# Fitting a nanobody to a helical face of a NifU domain

A protein surface that mixes greasy and charged side chains sets a binder two tasks: cover the nonpolar groups, and leave each charge with either water or a partner. The site here is of that kind. It lies mostly on helices of a bacterial NIF system FeS cluster assembly NifU C-terminal domain-containing protein, and the binder is a nanobody (VHH) with three variable loops, CDR1 to CDR3.

Target sequence: MSDQSIPERINIILQEIRPFLLEDGGDVEFVNYEVDTNVAEIRLLGACKTCPMQLMTLRGGIERFILAGIPEIKRVESVR

Starting nanobody: QVQLQESGGGLVQAGGSLRLSCAASRSVRLIYPGNWYRQPPGMQRELVATIVFNVRIEYADSVKGRFTISRDRARNTVYLQMNSLKPEDTGVYYCNAFVITGSLTDTGNYWGQGTQVTVSS

Computed backbone of the complex, before any changes:
């Protein structure tokens, strides 16, 4: 049986979407998961700050994927 | 504009199998998460199965052990393999998914038009 921690599951999702970010000159990295508040923190890198791809400009895209895959998480924050 | 299209429905005898497919009407970057719903005659639409990458796969209790949801990443297609079908599995099956395109206006959540599944005794 595979027991994946929340951070491990976040990283799996981020690795699945990274190829699309990299095509546009951007990237994403996992920063932290706060257990007490159930908040995941990520960092957008490179051209993703002005990325034209809707998935990447957003709270909506990346957060949607993470929340859909990991119901325990309440929200996702982007950090600098 | 993107449309999700289901296929694979039809008439089958109880105990039989069907495989439903859901694909976008045109090339897209991602089709995720993938969901299958069904609406039995005279009843409300109900969630049957959900797949989100390889981190979450869930089924309604009524289909566990008989149905398998899967995704072909290369073809951006979501499948529902339905085995050991029963008359109570009869209904219209709908695909629901979030679709990523190269266009901001076309990225979003979509439903297919539905495919009829009829299981005779």
């Amino acid at each position: 049986m595979s027991d994946q921690s929340i951070p491990e599951r976040i990283n799996i999702i981020l690795q699945e979407i990274r190829p699309f970010l990299l095509e546009d000159g951007g990237d994403v990295e996992f920063v932290n998961y706060e257990v007490d508040t159930n908040v995941a923190e990520i960092r957008l890198l490179g051209a993703c700050k002005t990325c034209p791809m809707q998935l990447m400009t957003l709270r909506g895209g990346i957060e949607r994927f993470i929340l859909a895959g990991i119901p325990e998480i309440k929200r996702v924050e982007s950090v600098r | 504009q993107v449309q999700l299209q289901e296929s694979g429905g039809g008439l089958v005898q109880a105990g039989g199998s069907l495989r439903l497919s859901c694909a976008a009407s045109r090339s897209v970057r991602l089709i995720y998460p993938g969901n299958w719903y069904r609406q039995p005659p005279g009843m409300q639409r109900e969630l049957v199965a959900t797949i989100v990458f390889n981190v979450r796969i869930e089924y309604a209790d009524s289909v566990k052990g008989r149905f398998t949801i899967s995704r072909d990443r290369a073809r951006n297609t979501v499948y529902l393999q339905m085995n050991s079908l029963k008359p109570e599995d009869t209904g219209v099956y709908y695909c629901n998914a979030f679709v990523i395109t190269g266009s901001l206006t076309d990225t979003g959540n979509y439903w297919g038009q539905g495919t009829q599944v009829t299981v005779s005794s």

All structures and outcomes below are computed predictions, and none is an experimental measurement. Residues are numbered sequentially along each chain, without an antibody numbering scheme. Every substitution is in the binder, and each variant is built on and compared with the current lead, initially the starting nanobody.

## Variant 1

With p.Leu30Asp + p.Phe53Ile + p.Arg56Ile + p.Phe98Leu, the nanobody is expected to be a far weaker binder. In the current lead, Leu30 rests on target Phe20, and Phe53 lies against target Ile13, Glu16 and Phe65. Binder Arg56 hydrogen-bonds to the backbone of target Ala68, while binder Phe98 meets target Arg64 and Phe65. The variant cannot be placed reliably. Losing aromatic surface and a hydrogen-bond donor is plausibly costly, but no single substitution can be blamed.

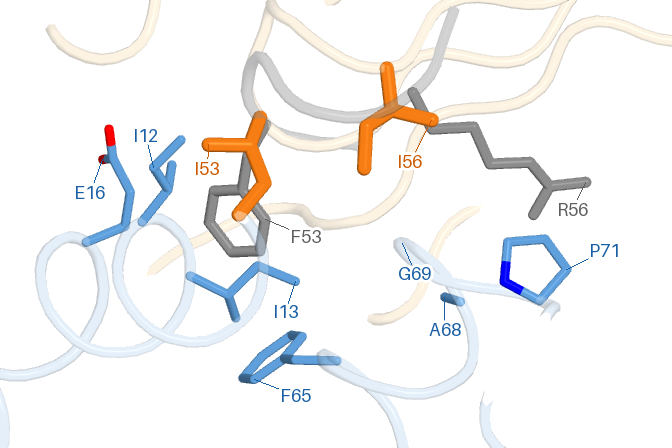
The p.Arg56Ile and p.Phe53Ile substitutions laid onto the earlier pose near target Ile13, Phe65 and Ala68, with old side chains gray, new ones orange and target residues blue. Each close-up shows one of several predicted models, with close polar atoms joined by dashes; the text goes by what most predictions agree on, which may be fewer bonds.

## Variant 2

The CDR1 substitution p.Leu30Phe ranks about level with the current lead and is not kept. The ring contacts target Phe20 just as leucine does, and binder Phe53 additionally reaches target Ile17. A larger hydrophobic side chain apparently fits here without adding anything useful.

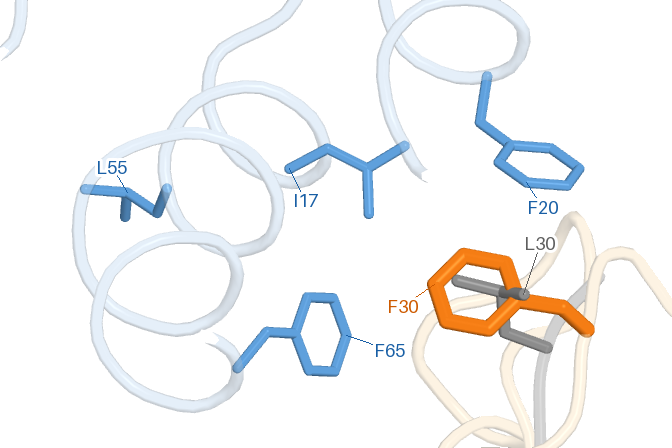
Position 30 with p.Leu30Phe, shown with target Ile17, Phe20 and Phe65.

## Variant 3

Combining p.Leu30Ile + p.Arg56Val is expected to hurt greatly, and no dependable pose emerges. Isoleucine preserves the nonpolar character next to target Phe20. Valine, however, cannot supply arginine's side-chain hydrogen bond to target Ala68 and has less reach toward target Gly69 and Pro71. Position 56 is the likelier cause, though it is not isolated.

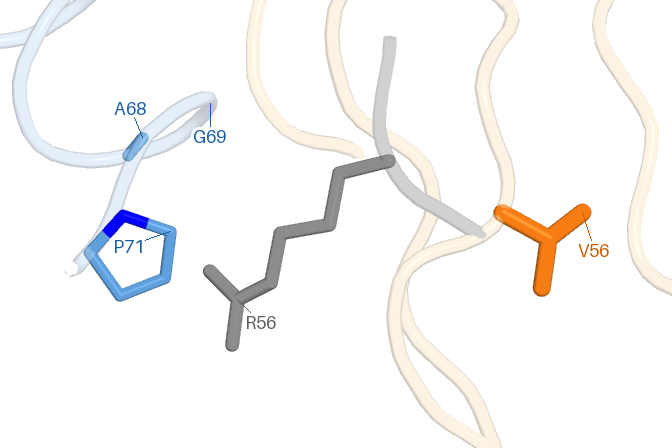
The p.Arg56Val substitution laid onto the earlier pose, beside target Ala68, Gly69 and Pro71.

## Variant 4

In CDR2, p.Arg56Lys ranks lower than the current lead. Lysine retains the positive charge, the hydrogen bond to target Ala68 and the contact with Gly69, but it leaves target Pro71. Binder Pro33 gains a contact with target Phe65. Charge alone seems insufficient, and arginine's broad, flat guanidinium group may cover this helix end better.

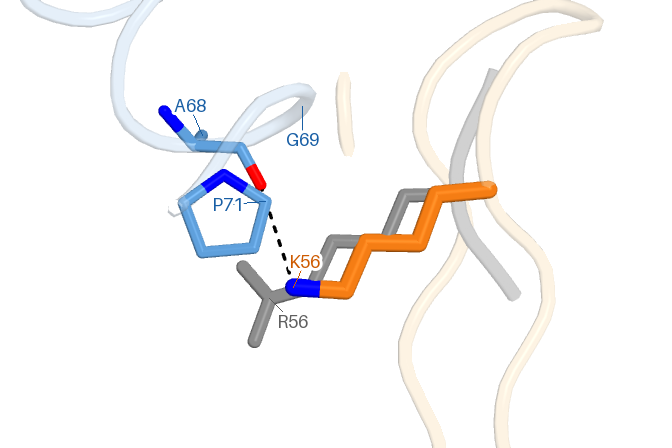
Target Ala68, Gly69 and Pro71 around p.Arg56Lys.

## Variant 5

By the model, p.Asn54His makes the nanobody less likely to bind. The CDR2 asparagine only grazes target Gln4 and Ile12, whereas histidine settles against Ile12, and binder Leu104 picks up target Met53. These added contacts do not explain the decline.

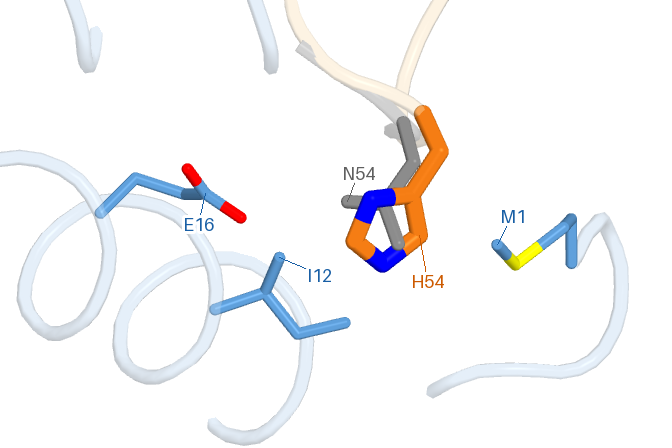
The p.Asn54His substitution with target Met1, Ile12 and Glu16.

## Variant 6

The pair p.Leu30Phe + p.Arg56Glu ranks far lower, with no trustworthy placement on the target. Since p.Leu30Phe alone is neutral, suspicion falls on the glutamate. Its carboxylate cannot donate a hydrogen bond to the backbone of target Ala68, and a negative charge is generally unwelcome among the carbonyls at a helix's C-terminal end.

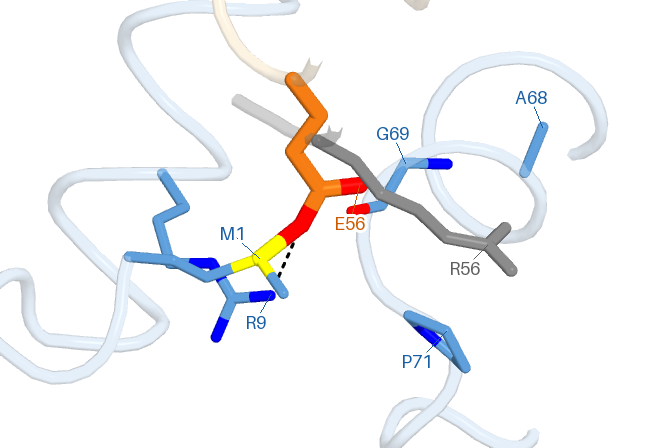
A view of p.Arg56Glu with target Arg9, Ala68, Gly69 and Pro71.

## Variant 7

Together, p.Tyr32Gly + p.Val55Asn + p.Thr101Ser + p.Leu104Val are expected to hurt severely. In the current lead, Tyr32 lies against target Phe65 and hydrogen-bonds to its backbone, while Val55 nestles among target Arg9, Ile12, Ile13 and Gly69. In CDR3, Thr101 skims target Met53 and Leu104 meets target Gln54. The variant's pose is uncertain. Removing the ring or putting a polar amide into valine's largely nonpolar niche could each contribute.

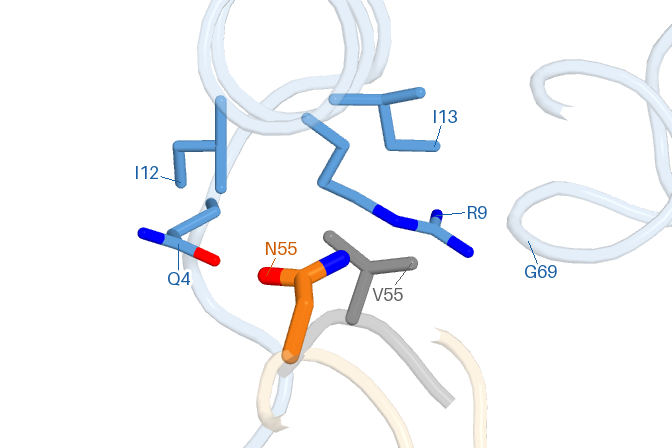
The p.Val55Asn substitution among target Arg9, Ile12, Ile13 and Gly69.

## Variant 8

Carrying only p.Val52Leu, the nanobody is far less likely to bind, by the model. This CDR2 valine sits against target Ala68 and Gly69, whose small size lets the loop approach the helix closely. Leucine yields no reliable complex, so the reason is an inference: its extra length probably does not fit.

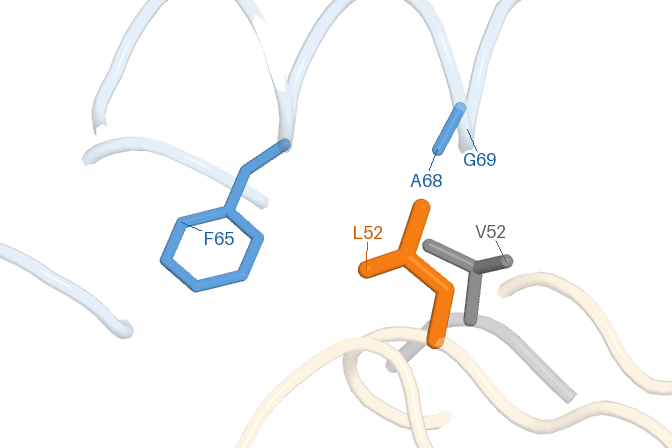
Position 52 with p.Val52Leu, beside target Phe65, Ala68 and Gly69.

## Variant 9

The set p.Leu30Gln + p.Val52Ser + p.Phe98Pro + p.Ile100Leu ranks lower. Gln30 still meets target Phe20, and Ser52 trades valine's packing for a hydrogen bond to the backbone of target Ala68. Pro98 loses target Arg64 and only brushes Phe65, while position 100 moves from target Phe65 to Phe20.

The nanobody also shifts, bringing its Leu104 onto target Ile17 and Leu21 and its Thr105 onto target Thr57. These gains apparently fail to offset the losses, which cannot be apportioned.

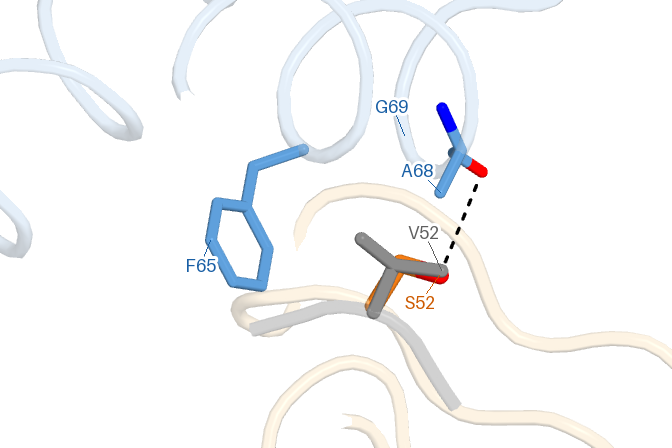
Target Phe65, Ala68 and Gly69 around p.Val52Ser.

## Variant 10

Introducing p.Leu30Ile + p.Tyr32Arg is expected to make little difference, so the starting nanobody remains the current lead. Ile30 has no lasting contact with the target, and Arg32 barely reaches target Phe65, without tyrosine's hydrogen bond. In the altered pose, binder Arg29 loses its salt bridge to target Asp24, but binder Leu104 gains target Ile17, Phe20 and Leu21. CDR3 may be compensating for a looser CDR1.

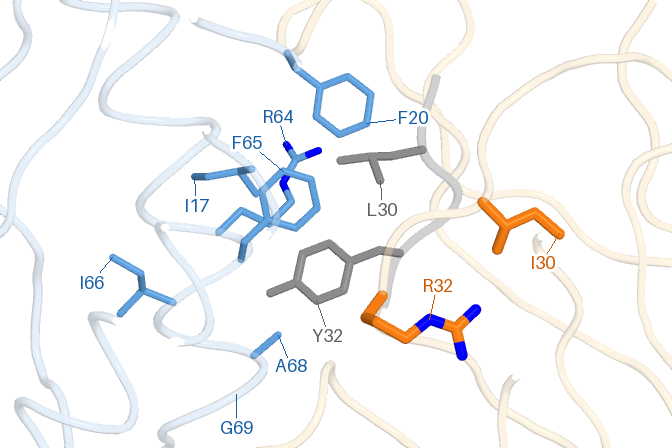
The p.Tyr32Arg and p.Leu30Ile substitutions with target Ile17, Phe20 and Phe65.

## Variant 11

With p.Phe98Asp + p.Thr107Val, the nanobody is expected to be a far stronger binder, and it becomes the current lead. Asp98 gives up phenylalanine's contacts with target Arg64 and Phe65, while Val107 leans on Arg64, where threonine had no steady partner.

The pose changes: binder Leu104 gains target Phe20 and Phe65, binder Phe53 gains target Ile17, and the salt bridge from binder Arg29 to target Asp24 disappears. Better coverage of the nonpolar patch by CDR3 is a plausible explanation, but neither substitution can take the credit alone.

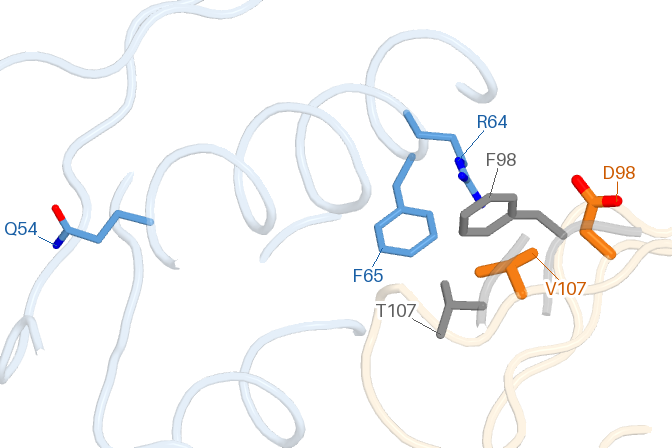
The p.Phe98Asp and p.Thr107Val substitutions with target Gln54, Arg64 and Phe65.

## Variant 12

Adding p.Val55Tyr + p.Val107Met makes binding far less likely, by the model. Both replace a compact valine with something longer, one beside target Arg9, Ile12, Ile13 and Gly69 and the other beside target Arg64. Crowding is possible at either site, and there is no credible pose to distinguish them.

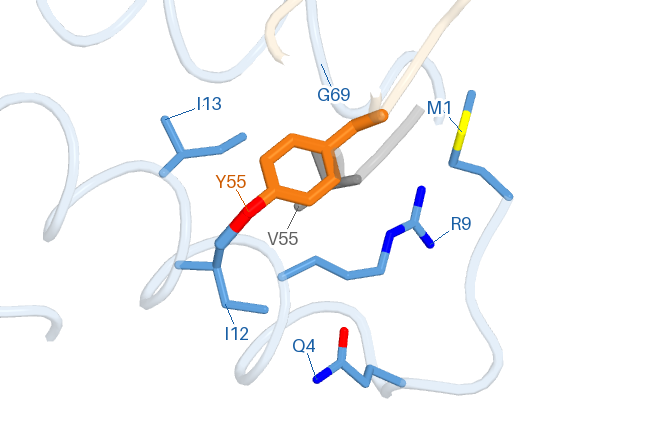
A view of p.Val55Tyr with target Arg9, Ile12, Ile13 and Gly69.

## Variant 13

The combination p.Asn54Asp + p.Leu104Ile ranks about the same and is not carried forward. Position 54, previously without a stable contact, now puts a negative charge near target Glu16. Ile104 covers target Ile17, Phe20, Leu21 and Phe65 as leucine does. Binder Arg73 gains packing against target Glu16, and binder Thr105 leaves target Gly60. The substitutions may both be neutral, or their effects may cancel.

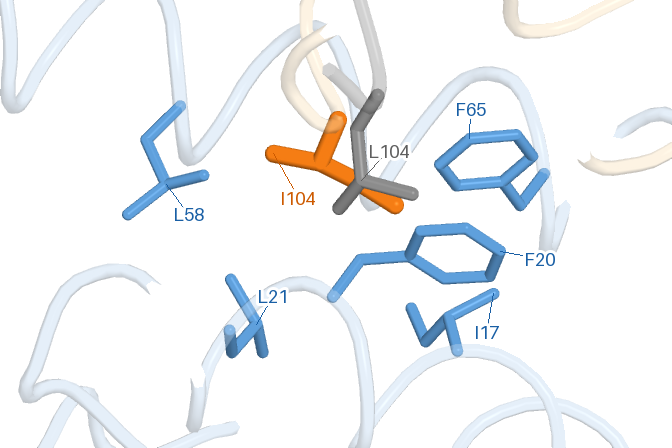
The p.Leu104Ile substitution among target Ile17, Phe20, Leu21 and Phe65.

## Variant 14

As a group, p.Ile31Val + p.Asp98His + p.Leu104Ile + p.Val107Thr are expected to help, and all four enter the current lead. Position 31 has no steady target contact before or after, and His98 comes just within reach of target Arg64. Ile104 holds target Phe20, Leu21 and Phe65, though not Ile17. The restored Thr107 hydrogen-bonds to target Arg64 in place of valine's nonpolar contact, and binder Thr105 leaves target Gly60. The new bond may contribute, but its effect is not isolated.

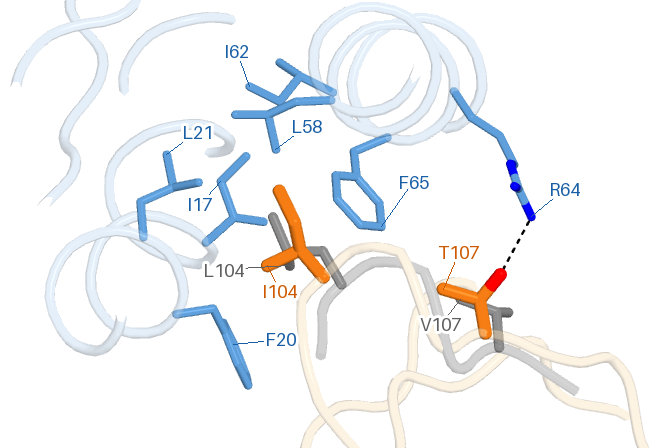
The p.Leu104Ile and p.Val107Thr substitutions with target Phe20, Leu21, Arg64 and Phe65.

## Variant 15

On its own, p.Val55Tyr ranks far lower. Tyrosine keeps valine's neighbors, adds target Ile70 and hydrogen-bonds to the backbone of target Gly69. Binder Tyr32 and Thr107 also gain interactions with target Phe65. However, binder Val52 loses target Ala68, and binder Phe53 loses target Ile17 and Phe65. The large ring seems to lever the rest of CDR2 out of place, which could also account for variant 12.

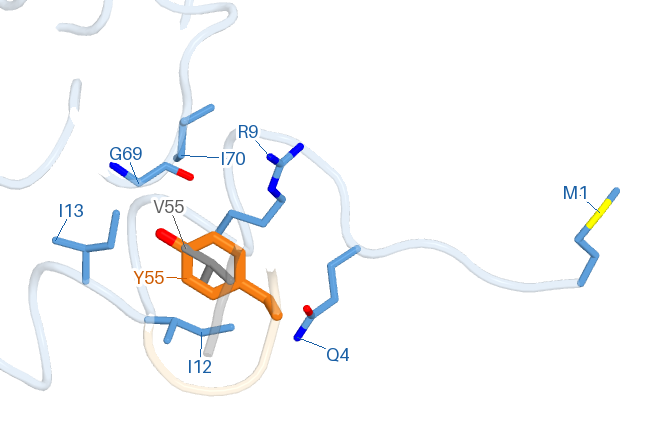
Target Arg9, Ile12, Ile13, Gly69 and Ile70 around p.Val55Tyr.

## Variant 16

The CDR1 substitution p.Pro33Glu ranks higher and joins the current lead. Proline has no persistent target contact, and glutamate only grazes target Ala68, while binder Thr107 gains packing against target Phe65. So light a touch explains little. Releasing proline's backbone constraint may let the loops settle differently.

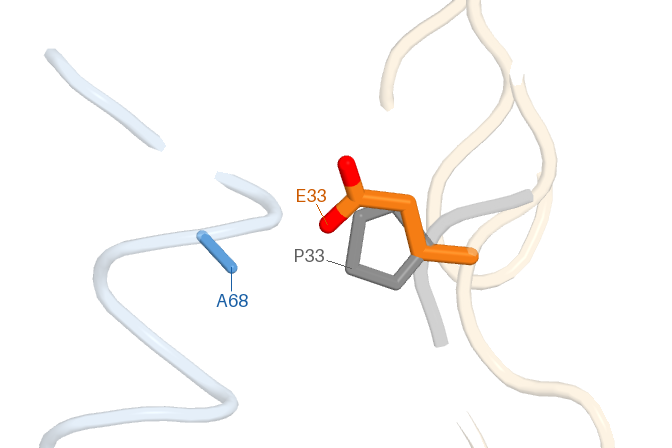
The p.Pro33Glu substitution near target Ala68.

## Variant 17

Applied alone, p.Thr107Val is expected neither to help nor to hurt, and threonine stays. Threonine now lies against target Phe65, and valine touches both Phe65 and Arg64. These similarly shaped residues seem interchangeable here. That hints that replacing Phe98 matters more in variant 11, although the surrounding sequence differs.

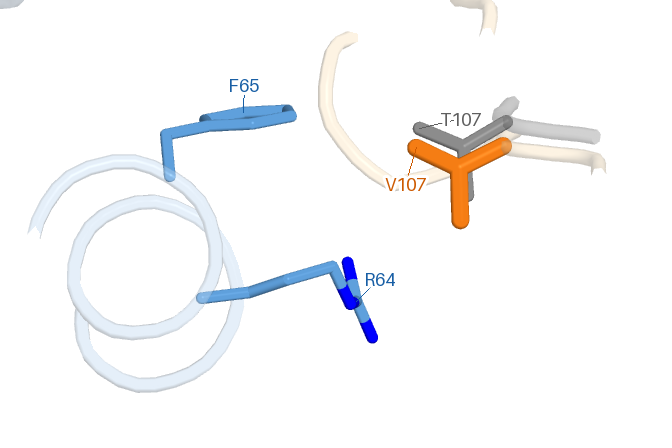
Position 107 with p.Thr107Val, beside target Arg64 and Phe65.

## Variant 18

With p.Thr101Leu, the nanobody is about as likely to bind, by the model, and the current lead stands. Neither residue at this CDR3 position holds a contact with the target. Binder Ile104 exchanges target Ile17 for Leu58 and Ile62, apparently an even trade of nonpolar partners.

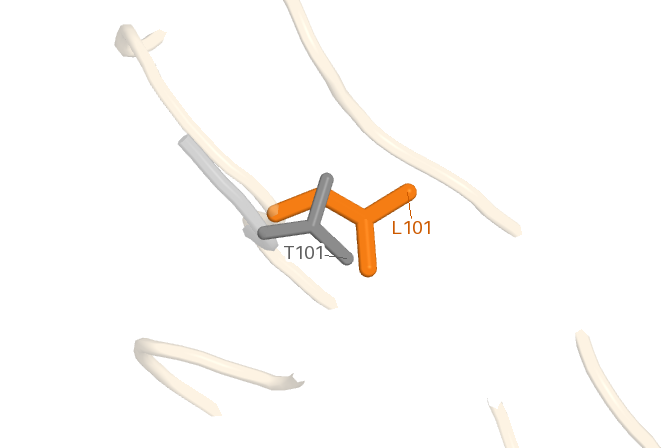
The p.Thr101Leu substitution, with no target residue close enough to be drawn.

## Variant 19

Also in CDR3, p.Ile100Leu leaves the ranking essentially unchanged and is not adopted. Both isomers lie against target Phe20 and Phe65, although binder Ile104 loses its contact with Phe20. The exact branching at position 100 appears to matter little.

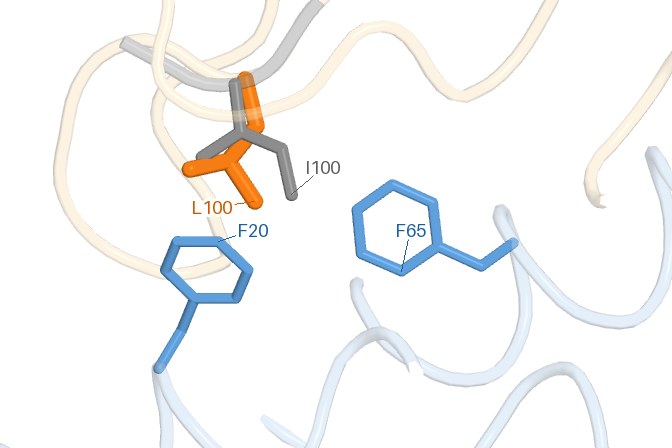
Target Phe20 and Phe65 beside p.Ile100Leu.

## The resulting design

The best design overall is variant 16, which ranks far higher than the starting nanobody. Its net substitutions are p.Ile31Val + p.Pro33Glu + p.Phe98His + p.Leu104Ile, with position 107 back at threonine. Its interface is predicted with confidence.

Final sequence: QVQLQESGGGLVQAGGSLRLSCAASRSVRLVYEGNWYRQPPGMQRELVATIVFNVRIEYADSVKGRFTISRDRARNTVYLQMNSLKPEDTGVYYCNAHVITGSITDTGNYWGQGTQVTVSS

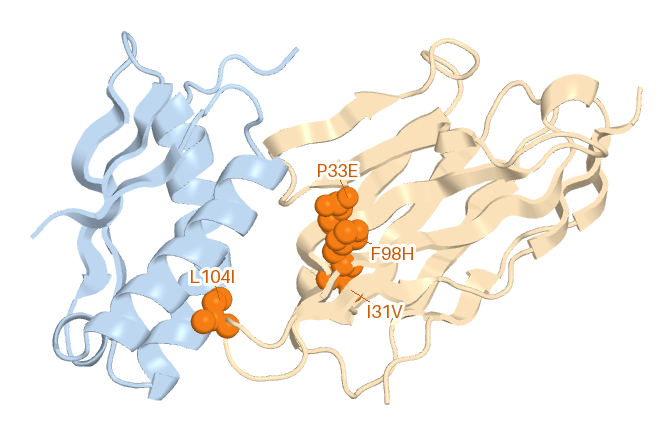
The whole final complex, with the target pale blue, the binder pale orange and side chains that differ from the start as orange spheres.

## What this target wants from a binder

The predictions favor nonpolar cover over target Ile17, Phe20, Leu21 and Phe65. Binder positions 100 and 104 supply much of it, and either leucine or isoleucine serves at each. Binder Leu30 and Tyr32 add contacts but appear more adaptable, and position 107 accepts threonine or valine. The largest predicted gain accompanies a shift that draws position 104 onto this patch, in a variant without phenylalanine at 98.

In CDR2, the predictions favor a close fit: compact valines at 52 and 55, Phe53 across the target helices, and Arg56 bonded to the backbone of target Ala68. At the rim, binder Arg29 pairs with target Glu23, and framework Arg71 and Arg73 pair with target Glu16, although no variant tests these residues directly.

The modelled outcomes argue against extra bulk at 52 or 55, histidine at 54, and replacing Arg56, even with lysine. They also caution against judging a side chain by its own contacts, since it can gain partners while its neighbors lose theirs.